# Nanobody mutations against a DUF4097 domain-containing protein from Weissella cibaria

Target: MRLENVTGDTVKSEAENGATRLQNVTLKSAHITTDNGQVKLNNTTLTEMSDVTAENGQVVLQGVTAPGITIKTDSGYLTAQGFDLPAGAKDYQTGDQNKALHVQTTNGMIQLKK

Starting nanobody (VHH): EVQLVESGGGLVQPGGSLRLSCTASGMIDSIYIMGWYRQAPGNQRELAATILRFGSPFYADSVKGRFTISRDKNTVYLQMNSLKPEDTAVYYCHLRAKVPPFGIGSYWGQGTQVTVSS

The site lay across the target's strands and adjoining loops. It mixed threonines with acidic residues (Glu14, Asp35, Asp51, Glu55), lysines (Lys12, Lys72, Lys99), Met49 and His102. The nanobody met it mainly through CDR2 and CDR3, with smaller contributions from CDR1 and the framework.

All structures and binding effects described here came from computation rather than measurement. Each candidate was made from, and compared with, the best design up to that point, called the reference. Numbering is sequential along each chain and follows no antibody scheme.

## L52I

Leu52 in the binder's CDR2 rested against the target's His102 and Gln104. With isoleucine there, computed binding went down. No reliable pose emerged, so the explanation is tentative: branching closer to the backbone may have fitted this surface less well.

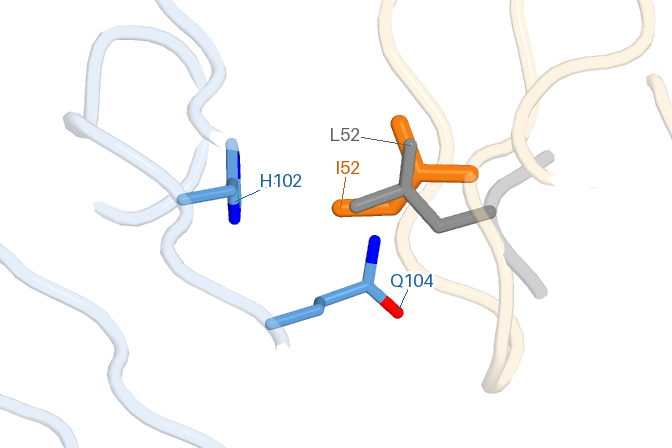
L52I beside target His102 and Gln104, with the old side chain gray, the new one orange and target residues blue. In every panel, a dashed line is a polar contact in that particular model; some don't hold up in repeat predictions, and the text doesn't count them.

## G105L

Binder Gly105, in CDR3, only grazed target Glu14. Leucine was predicted to be deleterious, and the complex could not be modelled with confidence. The loop may have needed glycine's flexibility or lacked room for a side chain.

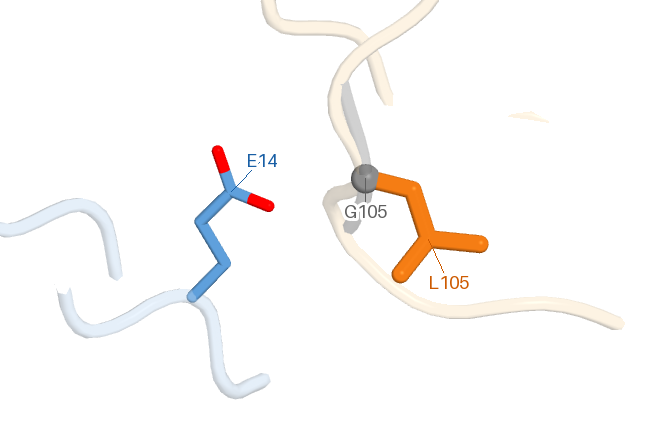
G105L overlaid on the reference pose, near target Glu14.

## R96K

Arg96 in the binder's CDR3 formed salt bridges with target Glu14 and Asp51, hydrogen-bonded to Thr33, and packed against Glu14, His31 and Thr33. The lysine candidate was expected to be a weaker binder. Its placement was uncertain, but charge alone seemed insufficient: arginine's broad guanidinium group can engage several partners more readily than lysine's amine.

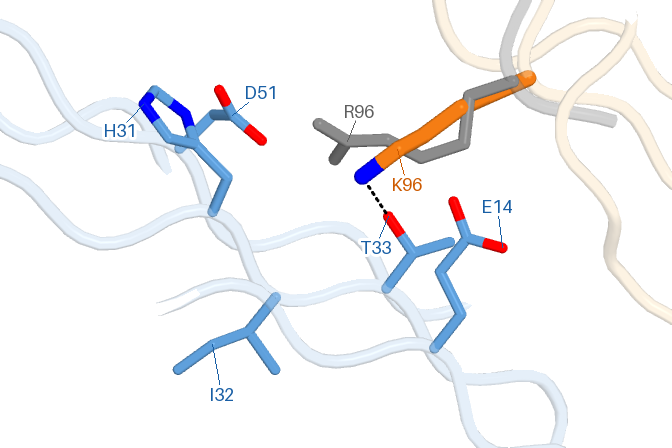
R96K among target Glu14, His31, Ile32, Thr33 and Asp51.

## Y59F and R96L

This candidate removed the hydroxyl of binder Tyr59, a CDR2 residue just brushing target Asn98, and replaced Arg96, the partner of target Glu14 and Asp51. The pair was predicted to impair binding and gave no dependable pose. Leucine cannot form salt bridges, a plausible cause, although the mutations were not tested separately.

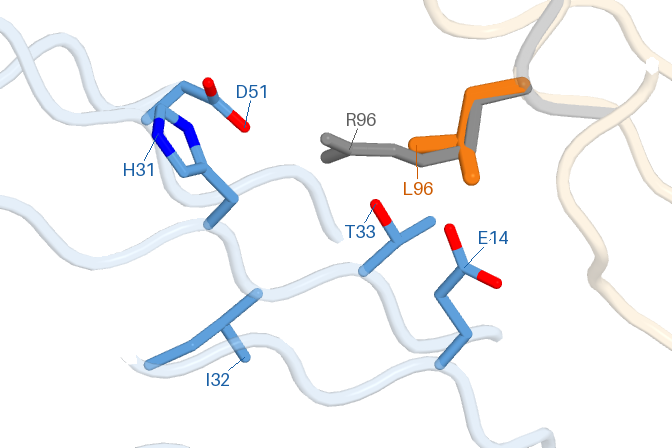
R96L overlaid on the reference pose, with target Glu14, His31, Thr33 and Asp51.

## G103D

Binder Gly103, in CDR3, made slight contact with target Glu16. Computed binding fell with aspartate, and the docking became uncertain. Repulsion from Glu16 or reduced loop flexibility could each account for this.

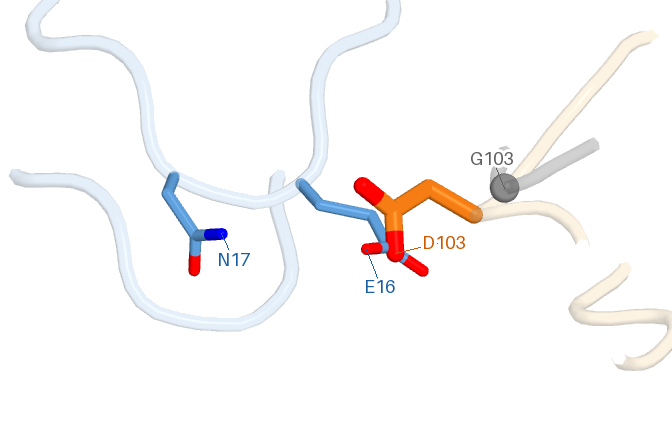
G103D overlaid on the reference pose, near target Glu16 and Asn17.

## T50I

Thr50 in the binder's CDR2 sat at the edge of contact with target Met49. Isoleucine was predicted to be deleterious. No trustworthy structure resulted, and so faint an original contact did not explain the loss.

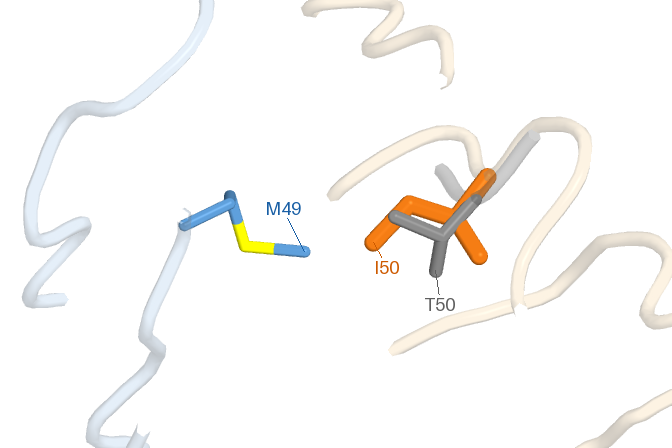
T50I next to target Met49.

## Y32L

The binder's CDR1 laid Tyr32 against target Thr33 and Thr53. Leucine was expected to make a weaker binder, and its pose was unresolved. A flat ring probably covered these threonines better than a shorter, branched side chain.

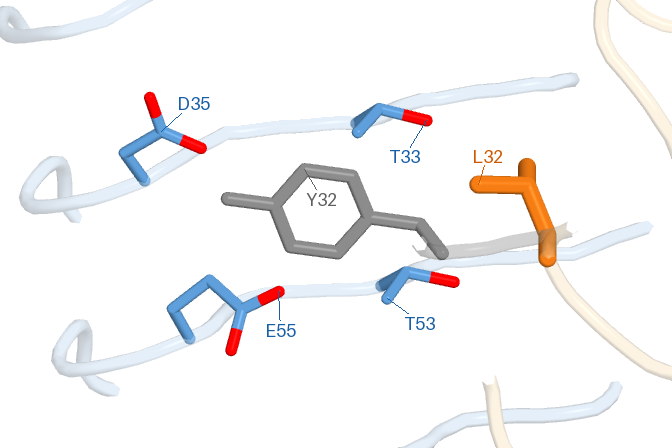
Y32L with target Thr33, Asp35, Thr53 and Glu55.

## L52F and F58Y

These mutations both fell in the binder's CDR2, where Leu52 touched target His102 and Gln104 and Phe58 touched His102. Computed binding went up, and the candidate became the reference.

Phe52 kept the leucine's contacts and also reached target Met49 and Asp51. Tyr58 lay against target Met49 and Asn98 instead of His102, while binder Asp61 lost its hydrogen bond to Asn98. Covering the hydrophobic Met49 side chain may have helped, but neither mutation could be credited alone.

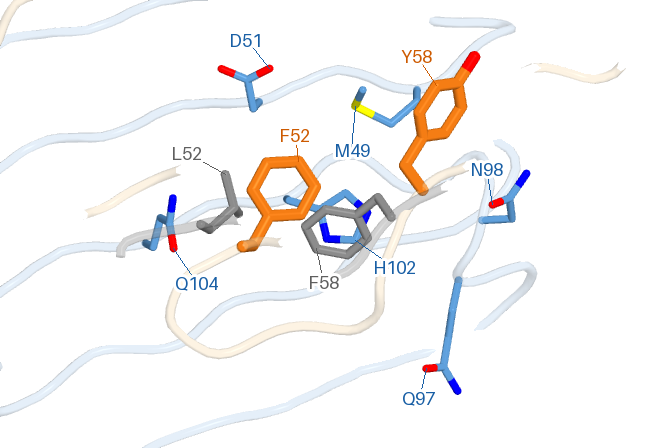
L52F and F58Y with target Met49, Asp51, Asn98, His102 and Gln104.

## Y58N

The binder's new Tyr58 leaned on target Met49 and Asn98. Asparagine was predicted to impair binding, leaving no convincing pose. A short polar amide may have been a poor neighbor for methionine.

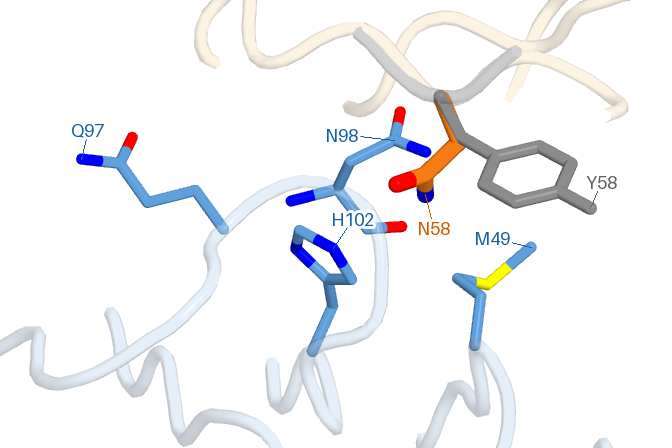
Y58N overlaid on the reference pose, with target Met49, Gln97, Asn98 and His102.

## Y32G

In this reference, binder Tyr32 packed against target Thr53, hydrogen-bonded to Thr106 and made a backbone hydrogen bond with Gln104. Computed binding dropped sharply with glycine, and the binder could not be placed reliably. Together with the leucine result, this suggested that the tyrosine side chain mattered.

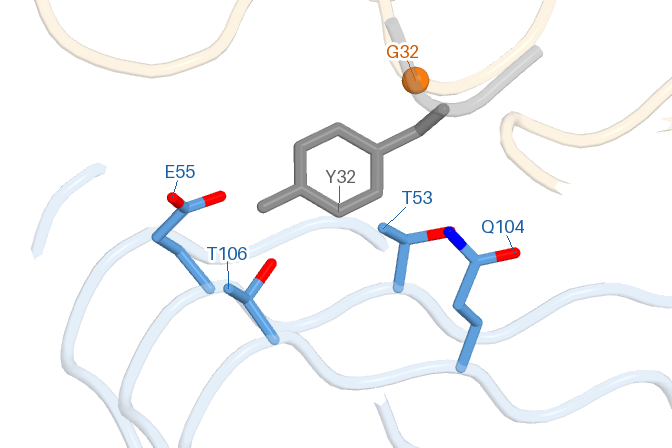
Y32G with target Thr53, Glu55, Gln104 and Thr106.

## S106K

Ser106 in the binder's CDR3 hydrogen-bonded to target Glu14. Lysine was predicted to be neutral and was not carried forward. It packed against Glu14 and formed a salt bridge with it, while binder Ile104 gained contact with target Glu55. The ion pair may simply have been worth about as much as the hydrogen bond it replaced.

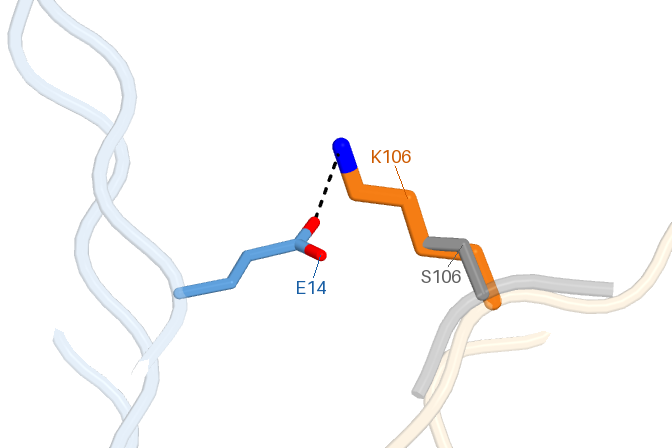
S106K beside target Glu14.

## F54Y and Y58D

Phe54 in the binder's CDR2 lay against target Lys72, Asp74 and Gln104, with a backbone hydrogen bond to Lys72, while Tyr58 covered target Met49 and Asn98. The double mutant was expected to be a much weaker binder and had no credible pose. A charge beside Met49 or extra bulk at binder position 54 could have been responsible.

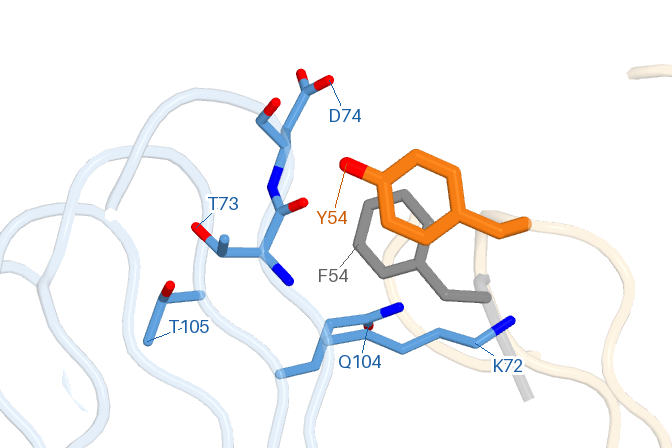
F54Y with target Lys72, Thr73, Asp74, Gln104 and Thr105.

## Y59S and I104R

Binder Tyr59 made a backbone hydrogen bond with target Asn98. Binder Ile104, in CDR3, packed against target Thr33 and made a backbone hydrogen bond with Asp35. Replacing both was predicted to be strongly deleterious, and the binding geometry was left in doubt. Such backbone bonds need no particular side chain, so lost packing or altered loop shape seemed likelier, though the mutations could not be separated.

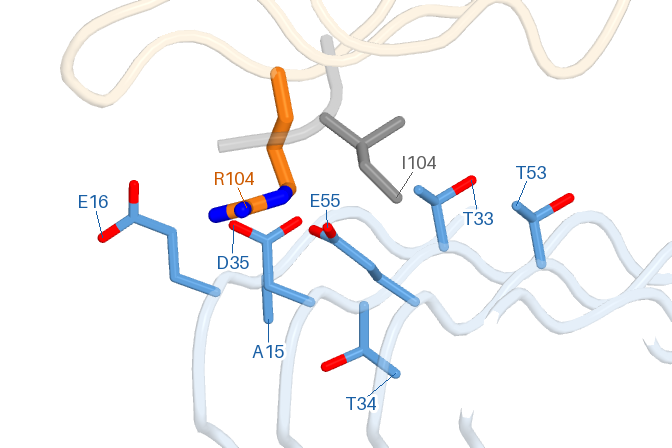
I104R overlaid on the reference pose, with target Glu16, Thr33, Thr34, Asp35 and Glu55.

## Y58G

This candidate removed the binder's Tyr58 side chain from its place against target Met49 and Asn98. Computed binding was essentially unchanged, and the reference kept tyrosine.

Glycine hardly reached either residue, but binder Thr50 now packed against target Met49, and binder Ile33 against target Asp51. The ring thus appeared dispensable when neighbors could compensate. The earlier asparagine probably suffered from what it introduced more than from what it removed.

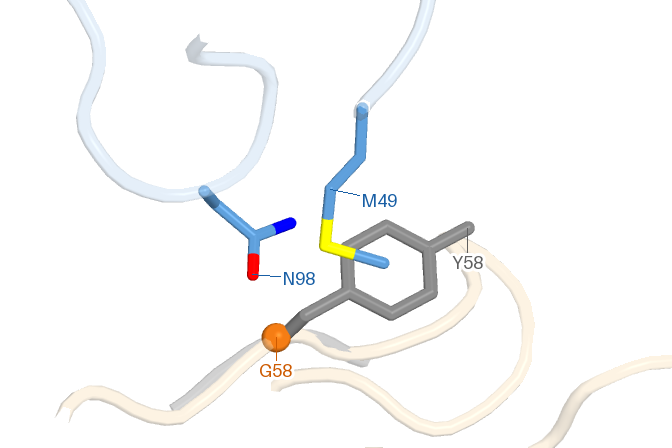
Y58G near target Met49 and Asn98.

## F54L

Binder Phe54, lying against target Lys72, Asp74 and Gln104, was this time changed alone. Leucine was predicted to improve binding and was carried into the reference.

Leu54 packed against target Lys72, Thr73 and Gln104, and its backbone hydrogen bond was to Gln104 rather than Lys72. Binder Phe52 gave up its Gln104 contact. The smaller aliphatic side chain may have settled better between the strands, clear of the charged Asp74.

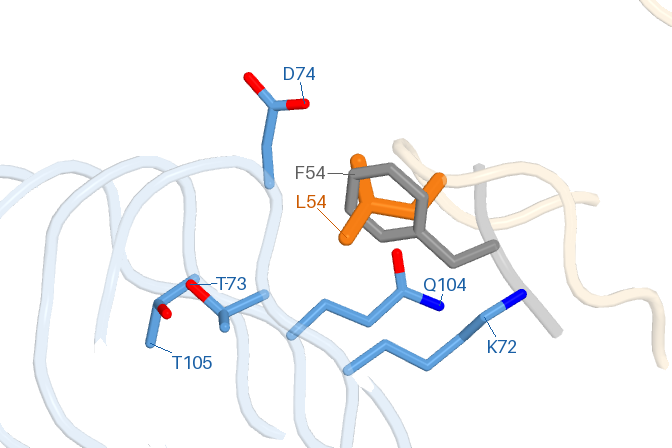
F54L with target Lys72, Thr73, Asp74, Gln104 and Thr105.

## Y32E and R96D

Acidic residues replaced binder Tyr32, which rested on target Thr33 and Thr53, and binder Arg96, which bridged target Glu14 and Asp51. Computed binding went down steeply, with no well-defined complex. Aspartate would have faced carboxylates and glutamate lacked the ring, so both may have contributed.

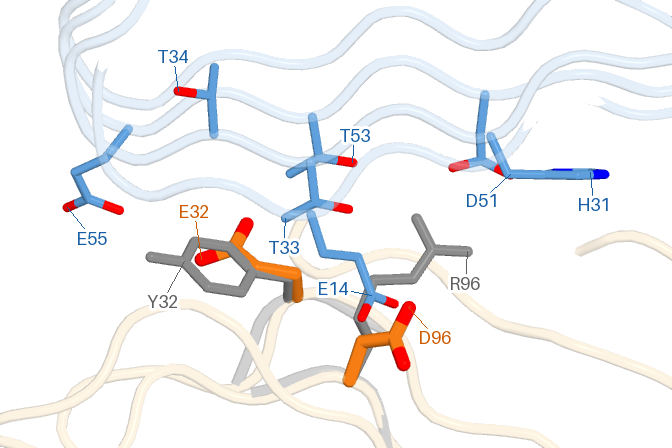
R96D and Y32E overlaid on the reference pose, with target Glu14, Thr33, Asp51, Thr53 and Glu55.

## F52N

Binder Phe52 spanned target Met49, Asp51 and His102. Asparagine was predicted to impair binding severely, and no pose could be trusted. A small polar group presumably could not cover this patch, consistent with a need for a large, suitably shaped hydrophobic residue.

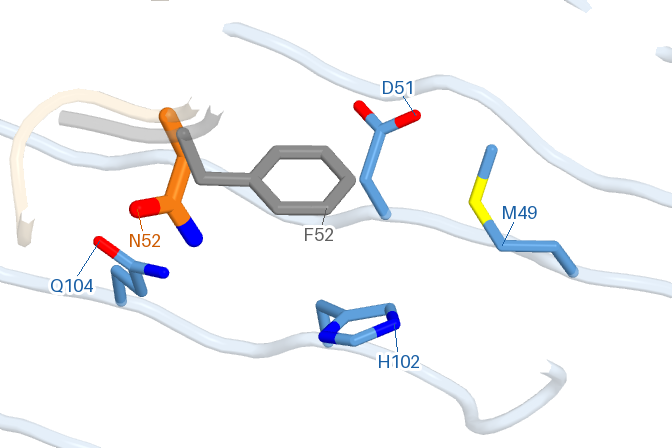
F52N overlaid on the reference pose, with target Met49, Asp51, His102 and Gln104.

## R53Y

Arg53 in the binder's CDR2 formed a salt bridge with target Glu55. The tyrosine candidate was expected to be a far weaker binder.

The pose shifted, and Tyr53 packed against and hydrogen-bonded to target Asp74 and Gln104, the latter bond involving backbone. Binder Tyr32 gained hydrogen bonds to target Gln104 and Thr106 but left Thr33. Binder Leu54 lost target Gln104, and binder Asp61 lost its salt bridge with target Lys99. Target Glu55, deprived of arginine, now lay near binder Asp29. The new bonds apparently could not offset these losses and the repulsion.

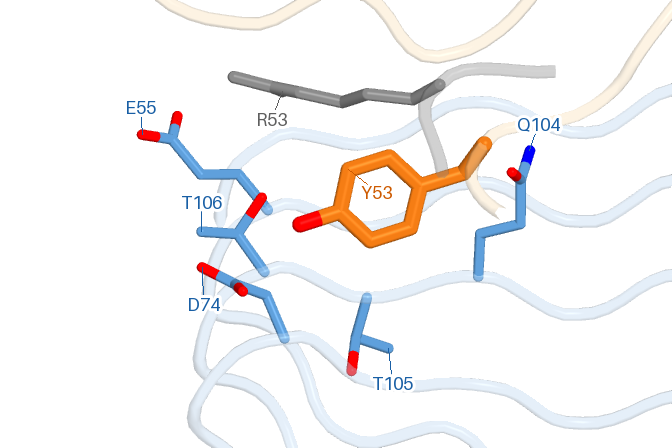
R53Y with target Glu55, Asp74, Gln104, Thr105 and Thr106.

## S106D

Binder Ser106, hydrogen-bonded to target Glu14, was changed to aspartate. The mutation was predicted to be beneficial and was kept.

Asp106 formed a salt bridge with target Lys12. It also sat near the like-charged target Glu14, and binder Arg96 was now close to Lys12. Alternating charges may have eased those repulsions, with the new partner adding more than lysine had gained by pairing with the already engaged Glu14.

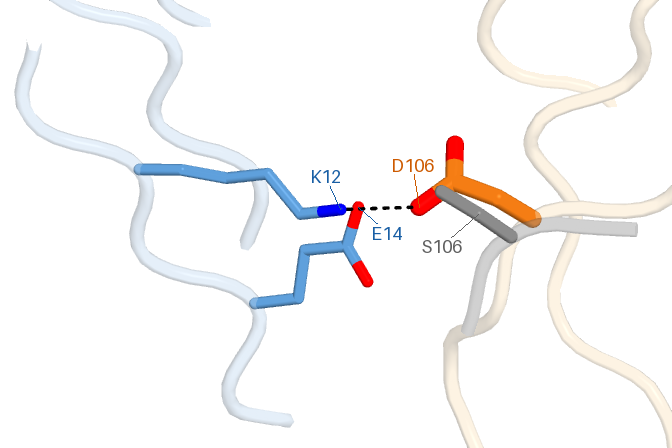
S106D with target Lys12 and Glu14.

## The resulting design

The best design carried L52F, F54L, F58Y and S106D. It was expected to be a much stronger binder than the start, and its interface was modelled with confidence.

Final sequence: EVQLVESGGGLVQPGGSLRLSCTASGMIDSIYIMGWYRQAPGNQRELAATIFRLGSPYYADSVKGRFTISRDKNTVYLQMNSLKPEDTAVYYCHLRAKVPPFGIGDYWGQGTQVTVSS

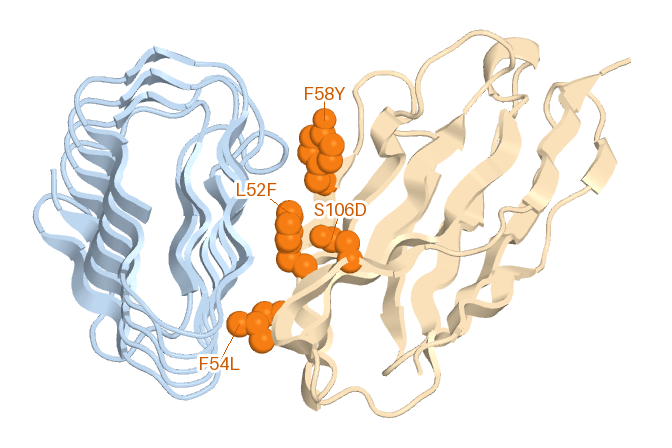
The whole final complex, with the target pale blue, the binder pale orange and side chains that differ from the start as orange spheres.

## What the target wanted from a binder

The predictions favored well-fitted packing surrounded by matched charges. The binder's packing came from Tyr32 on target Thr33 and Thr53, Phe52 across target Met49, Asp51 and His102, and the compact Leu54 among target Lys72, Thr73 and Gln104. Binder position 58 accepted tyrosine or glycine, but asparagine was disfavored.

For charge, the predictions favored binder Arg96 between target Glu14 and Asp51, binder Arg53 against target Glu55, and binder Asp106 toward target Lys12. The final model also paired binder Lys98 with target Asp35 and binder Asp61 with target Lys99, and laid binder Ile104 along target Glu14, Glu16, Thr33 and Thr34. None of those binder residues was varied alone.

In the binder, the predictions argued against replacing Arg53 or Arg96 (even with lysine at 96), shrinking the aromatics at 32 and 52, or introducing T50I, G103D or G105L. Added contacts did not by themselves raise computed binding, and the favored mutations left the pairings of both arginines intact.